A helical minibinder on a pentapeptide repeat surface, change by change

The residue to notice first on this target is a glutamate that stands beside an exposed phenylalanine on the strand-and-loop face of the repeat. A binder here has to satisfy an acid and cover a greasy ring almost side by side, with several arginines, a lysine and a tyrosine spread around them. The target is a pentapeptide repeat-containing protein, and the sequence used may be only one domain of it.

Target sequence: MPRAGGRTRPPARGVVAARPGPAPPGRCRTAAGSRPVSYRCRTVDAVADPIEDETFEDDDWYGEEIVDRAYARCRFLRVDLSEAFSRNATFTDCTFGNVRFNASRHVDSAFLRCTFNRCNLFEAEFTGCKLTGGTFTDCDLRPLRVTGGDWSFVSLVRADLRGVTIREARMREVDLSQANCAEATLSGVDLSGATLDGAVLTGCDLRGSDLTALDPTTTAVRGARIDADQAVVIAQAIGFTIG

The binder is a 74-residue bundle of short helices.

Starting binder sequence: MTAREAVDLFLEHIDDLENAANMKKILKRISRKKLKPEAAEKIVKEIEKIPDDEEDLEPFYEVADAMLEEAEKQ

Structures and binding changes alike are a computational model's predictions; none of it was measured.

In target numbering the glutamate is E173 and the phenylalanine is F153. In the starting design, helix 1 of the binder ran across F153 and T132 with L9, H13 and L17, while D16 paired with K130. Helix 2 faced E173 with R29 and K34. Farther along, Y61 on helix 4 sat against A31 and R35 of the target. Each mutant below is compared with the working design, meaning the best one so far.

The first mutant carried two helix 1 changes, E12Q and D15W. E12 made a hydrogen bond to the target's Y39 through its backbone, and D15 only grazed R40 and R113. Together the changes were expected to hurt, so the working design stayed as it was. The model did not place either new side chain reliably. One possible reason is that E12Q removed a negative charge from a neighborhood rich in target arginines, but the pair can't be separated.

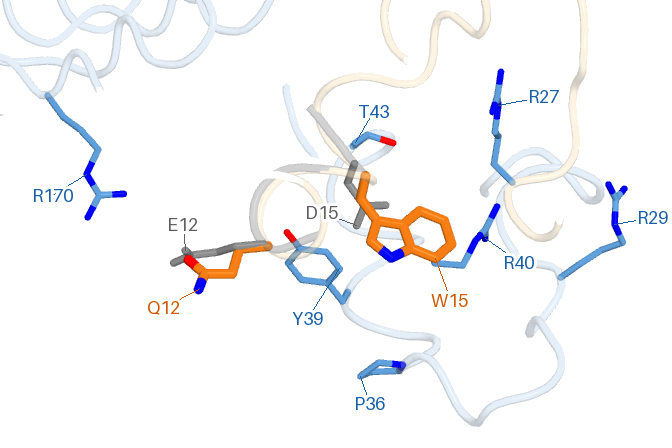
Close-up of E12Q and D15W laid onto the earlier design's pose, with the old side chains gray, the new ones orange and target residues including Y39, R40 and R170 blue. Dashes in these pictures mark polar contacts in a single prediction; the text follows the consensus of the predictions, so the two can differ.

Another mutant combined N19K, in the loop after helix 1, with Y61F on helix 4. N19 was in light contact with the target's D93 and R113, and Y61 lay against A31 and R35. The result was a predicted loss, and neither change was kept. The new contacts were too uncertain to read. K19 would bring a positive charge near R113, which may have been unfavorable, while Y61F removed only a hydroxyl. Which of them mattered more is unknown.

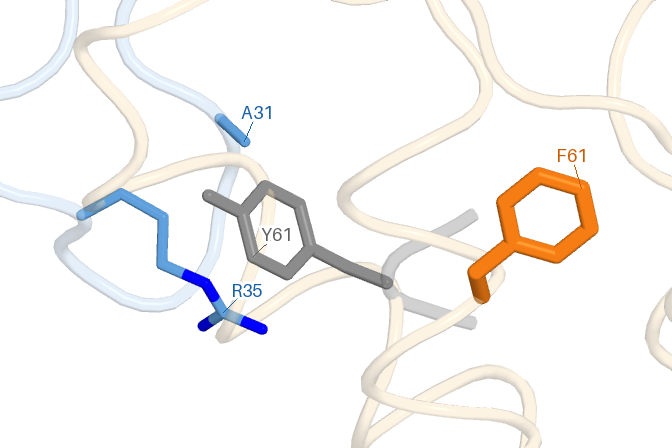
Close-up of Y61F laid onto the earlier design's pose, with target residues A31 and R35.

Then came D16W with E18D. D16, on helix 1, did several jobs: a salt bridge with K130, contact with T132, and a hydrogen bond from its backbone to R113. E18, just past the helix, formed a salt bridge with R27. This mutant too was expected to bind less well, and the working design was unchanged. No dependable contacts were modelled for W16 or D18. Tryptophan has no charge to offer K130, a likely part of the problem, though E18D may have contributed.

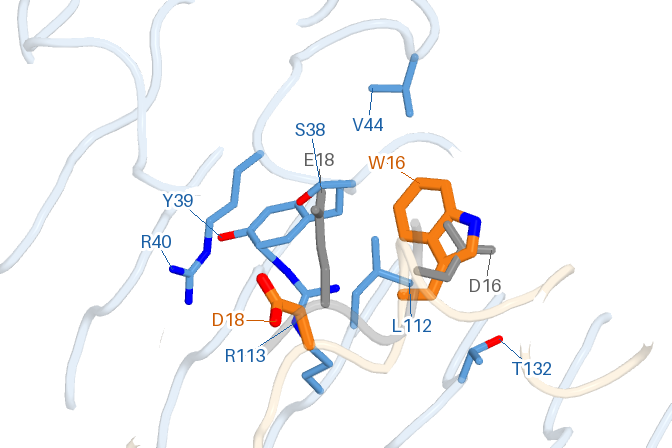
Close-up of D16W and E18D beside target residues including Y39, L112, R113 and T132.

On helix 2, I30E was paired with K34L. I30 touched F153 and E173 only lightly; K34 held a salt bridge with E173. The model predicted a loss, and both changes were dropped. Their new positions were uncertain, but the chemistry suggests a reason: E30 would add a negative charge near E173, and L34 could give that acid neither a charge nor a hydrogen bond.

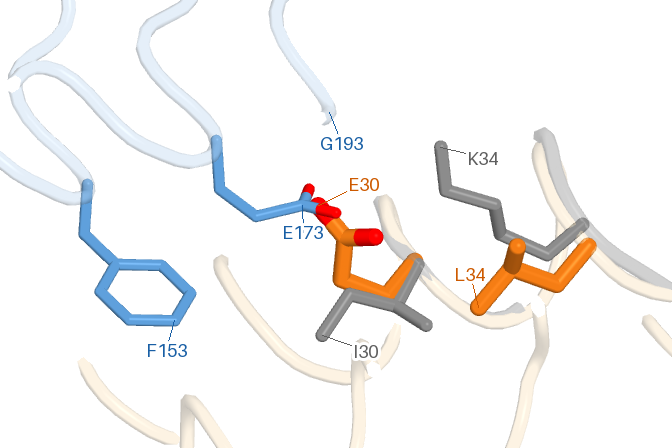
Close-up of I30E and K34L laid onto the earlier design's pose, near target residues F153, E173 and G193.

L9I and L17F both altered the greasy side of helix 1. L9 covered F153 and also touched R172 and E173, while L17 sat on T132 and F153. Weaker binding was predicted, so both leucines stayed. The model gave no trustworthy contacts for I9 or F17. Since all four side chains are hydrophobic, the inference is that size and shape counted here, not just greasiness, though the loss can't be assigned to one position.

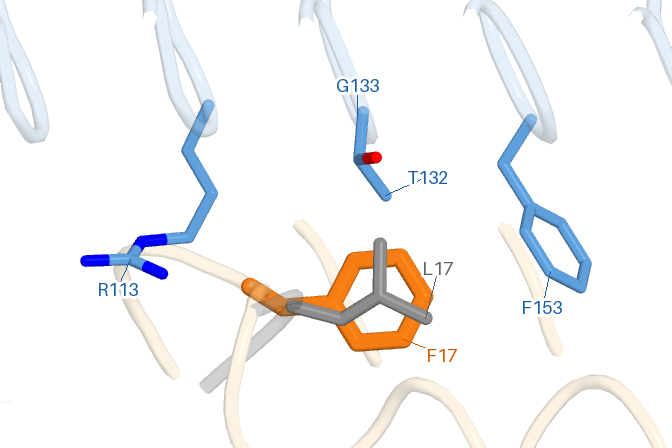
Close-up of L17F laid onto the earlier design's pose, with target residues R113, T132, G133 and F153.

L9 was also changed to phenylalanine, this time alongside D15Y. The old contacts were the same: L9 against F153, R172 and E173, and D15 brushing R40 and R113. No real change in binding was predicted, and the working design was retained. Neither aromatic ring was placed with confidence. The combination looks tolerated, but it is impossible to say whether both changes were neutral or one offset the other.

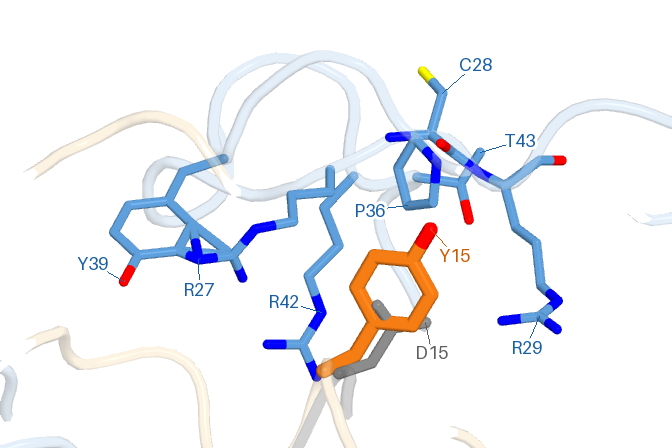
Close-up of D15Y among target residues including R27, P36, Y39 and R42.

A6I and E58D formed the following mutant. A6, on helix 1, had slight contact with E173, and E58, on helix 4, had slight contact with A31 and A32. The pair was expected to hurt and was not carried forward. With such minor contacts beforehand and no reliable ones afterward, the interface doesn't explain the loss.

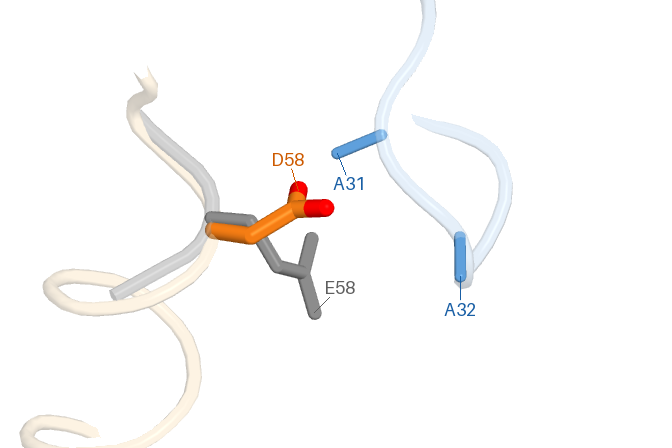
Close-up of E58D laid onto the earlier design's pose, near target residues A31 and A32.

Two helix 2 changes were made in N22I plus K34Y. N22 lightly touched R113 and G133, and K34 had its salt bridge with E173. Here the model predicted a large gain, and both changes became part of the working design. I22 now rested on R113. Y34 lay against E173 and hydrogen-bonded to it, while the neighboring K33 picked up a salt bridge with E173 and a hydrogen bond to the backbone of G193. E18 lost its contact with R27. A plausible reading is that E173 kept a positive partner in K33 while gaining a polar, aromatic one in Y34. How much of the gain belongs to I22 is not known.

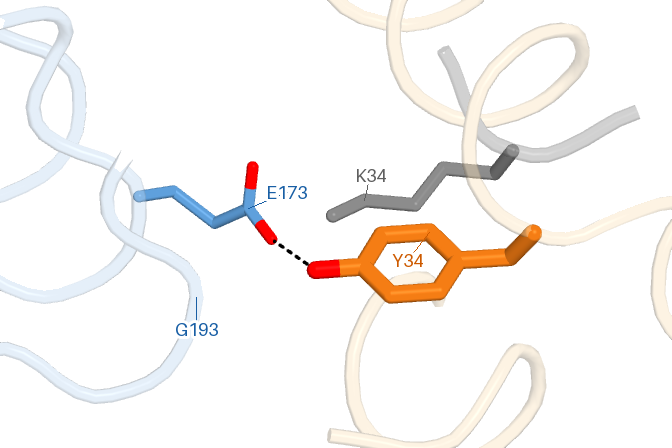
Close-up of K34Y beside target residues E173 and G193.

E69K was a single change on helix 4. E69 had no lasting contact with the target. Binding was predicted to stay about the same, and the change was not adopted. K69 had no lasting contact either, which fits the flat result: even a full reversal of charge seemed to matter little this far from the target.

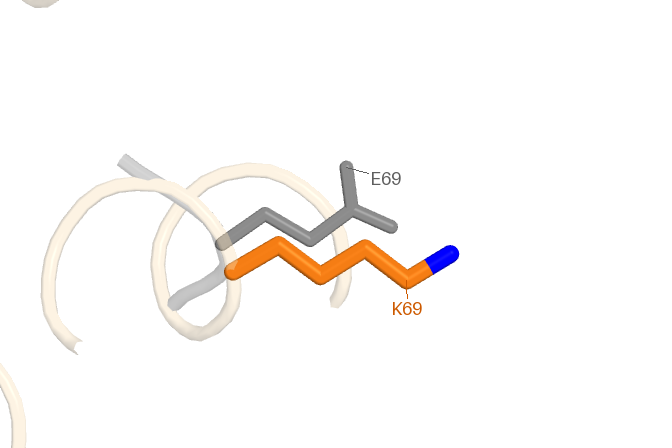
Close-up of E69K, with no target residue close enough to be drawn.

E18A was also tested alone. In the working design, E18 made a hydrogen bond to R113 through its backbone. The change was expected to help, and A18 was carried forward. The small side chain settled against Y39. Nearby, E55 gained hydrogen bonds from its backbone to S38 and Y39, along with contact with R40. Alanine's small size may have allowed this closer fit around Y39, and the new contacts apparently outweighed the one that was lost.

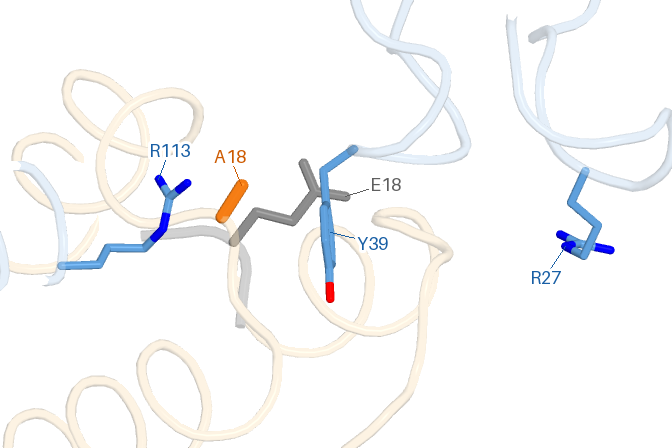
Close-up of E18A with target residues R27, Y39 and R113.

L17M put a different hydrophobic side chain where L17 covered T132 and F153. The predicted loss was large, and the leucine remained. The model could not settle on contacts for M17. Because methionine is also nonpolar, loss of greasiness is a poor explanation; its longer, more flexible shape may simply suit this spot less well.

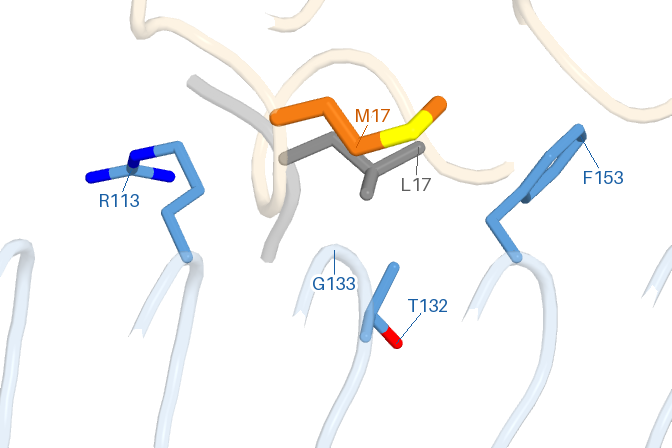
Close-up of L17M near target residues R113, T132, G133 and F153.

D16S came together with Y34H. D16 had its salt bridge with K130, contacts with L112 and T132, and its backbone hydrogen bond to R113. Y34 both covered E173 and hydrogen-bonded to it. Binding was expected to fall sharply, and the working design held. S16 kept the backbone bond and touched T132, but it had only a hydrogen bond to K130 and no longer reached L112. H34 kept its hydrogen bond to E173 without the broad contact. K33 lost its salt bridge with E173, although R29 gained one with D175. The lost charge pairing at K130 and the thinner cover over E173 both fit the result, and their shares are unknown.

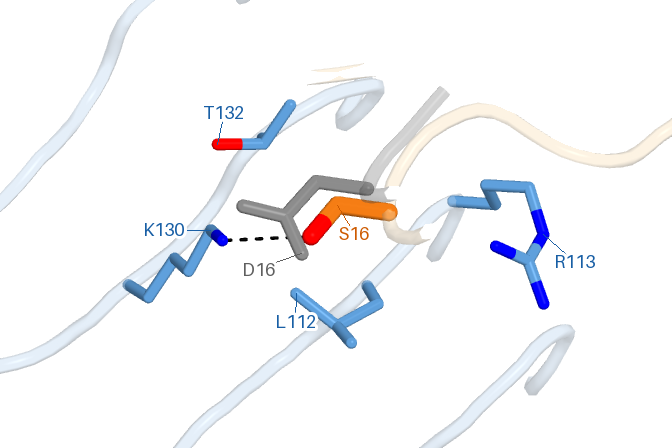
Close-up of D16S with target residues L112, R113, K130 and T132.

The next mutant held L17V and N19S. L17 still sat on T132 and F153, and N19 made slight contact with Y39, D93 and R113. A large predicted loss followed, and neither change was kept. The new contacts could not be trusted. Valine is smaller than leucine and would probably cover less of the surface at F153, but N19S may have added to the damage.

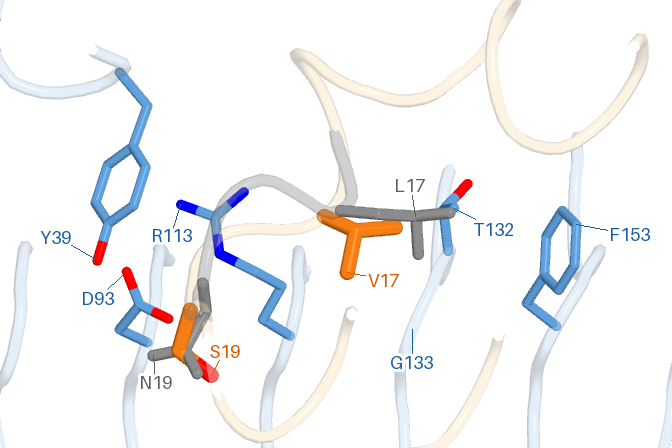
Close-up of L17V and N19S laid onto the earlier design's pose, with target residues including Y39, R113, T132 and F153.

A18M replaced the small residue that rested on Y39. This single change was predicted to hurt badly, so A18 stayed. M18 left Y39 and only skimmed R113. E55 lost its hydrogen bond to S38 and both its contact and its salt bridge with R40. The extra bulk probably did not fit at this close point of approach.

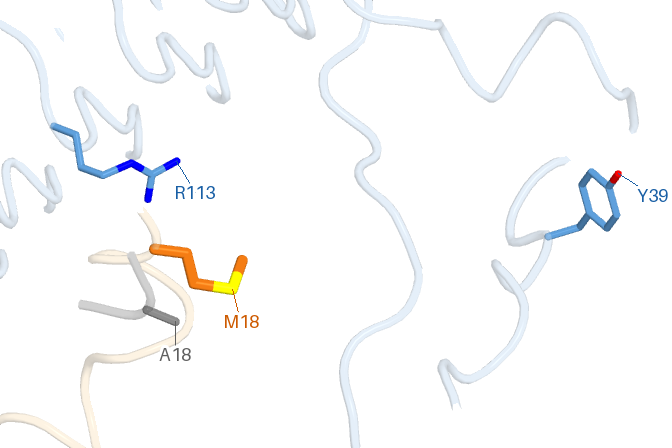
Close-up of A18M with target residues Y39 and R113.

D16N was joined by D65F on helix 4. D16 had the same set of partners, K130, L112, T132 and R113, and D65 formed a salt bridge with R35. The outlook was much weaker binding, and both aspartates were retained. Neither replacement was modelled reliably. Each change removed a negative charge that had faced a positive target residue, a likely reason for the loss, though its division between the two sites is open.

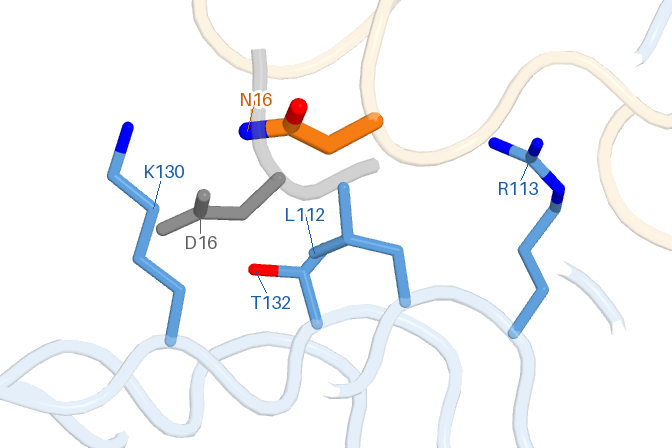
Close-up of D16N with target residues L112, R113, K130 and T132.

E12M and L57Q changed helix 1 and helix 4 together. By now E12 held a salt bridge with R170. L57 covered P36, S38, Y39 and R42, and its backbone hydrogen-bonded to that of V37. This was another large predicted loss, and the working design did not change. Contacts for both new residues were unclear. Methionine cannot pair with R170, and glutamine puts a polar group where a greasy one had been; either could have contributed.

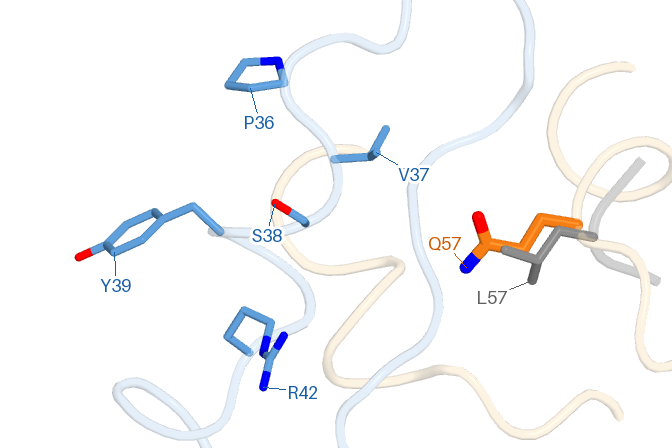
Close-up of L57Q with target residues P36, V37, S38, Y39 and R42.

I22E, on its own, altered the isoleucine resting on R113. It was expected to hurt severely, and I22 was kept. E22 found no stable partner, even though its charge is opposite to that of R113. Other contacts loosened too: H13 left S152, A18 left Y39, and E12 came near the like-charged D150. The lost nonpolar contact seems to have cost more than the new charge could repay.

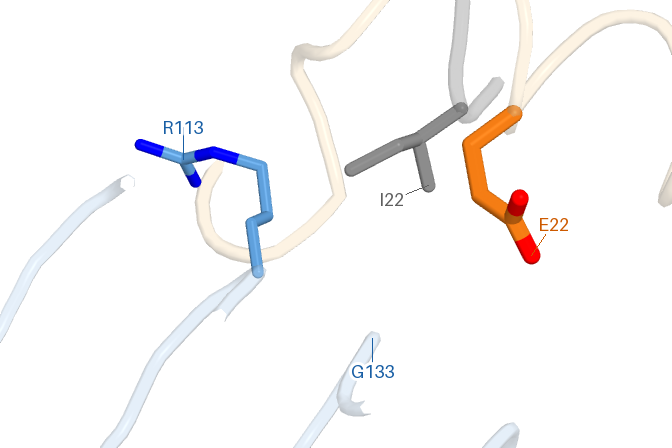
Close-up of I22E with target residues R113 and G133.

R29K and I30L were neighboring changes on helix 2. R29 had a salt bridge with E173 and a hydrogen bond to its backbone, while I30 was only in faint contact with F153. The pair gave a predicted gain, and both changes entered the working design. K29 now made a salt bridge with D175, and L30 rested against E173. E55 lost its backbone bond with Y39. Spreading positive charge to a second acid may have helped, but the contribution of each change is unresolved.

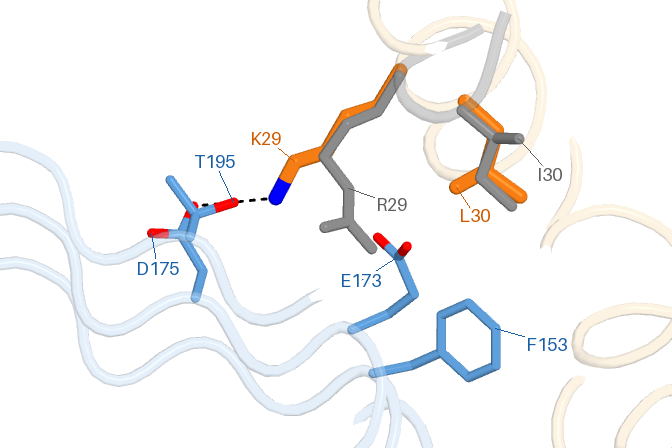
Close-up of R29K and I30L with target residues F153, E173, D175 and T195.

That left this as the best design overall, carrying N22I, K34Y, E18A, R29K and I30L, with binding predicted to be far better than at the start.

Final binder sequence: MTAREAVDLFLEHIDDLANAAIMKKILKKLSRKYLKPEAAEKIVKEIEKIPDDEEDLEPFYEVADAMLEEAEKQ

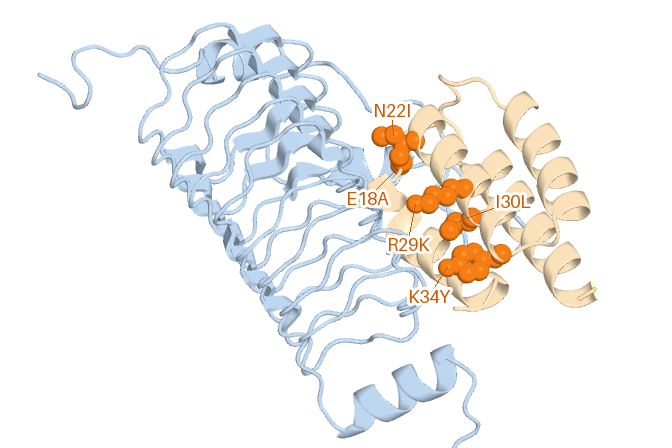
The whole final complex, with the target pale blue, the binder pale orange and the side chains that differ from the start shown as orange spheres.

What do the predictions favor on this target? Around E173, they favor a positive side chain at 33 and a tyrosine at 34, which can both cover the acid and hydrogen-bond to it. Leucine and histidine at 34 appeared only in losing pairs, so the case against them is suggestive. A lysine at 29 can reach D175, and leucine at 30 looks suitable, though those two were tested only together. The glutamate at 30 also came in a losing pair.

Over F153 and T132, leucine at 17 is the clearest preference. Methionine alone was predicted to be much worse, and phenylalanine and valine fell short in combinations. Position 9 also wants a hydrophobic residue, and phenylalanine may be tolerated there. At R113, isoleucine at 22 is favored and glutamate is best avoided.

For the positive patches, the model favors keeping aspartate at 16 for K130, glutamate at 12 for R170 and aspartate at 65 for R35. Every replacement tried at these positions was predicted to hurt, but always with a second change present. Near Y39, position 18 should stay small: alanine was predicted to beat glutamate, and methionine did badly. Leucine at 57 suits the stretch from P36 to Y39, with the same caution about paired changes. Position 69, out of the target's reach, offers little to gain or lose.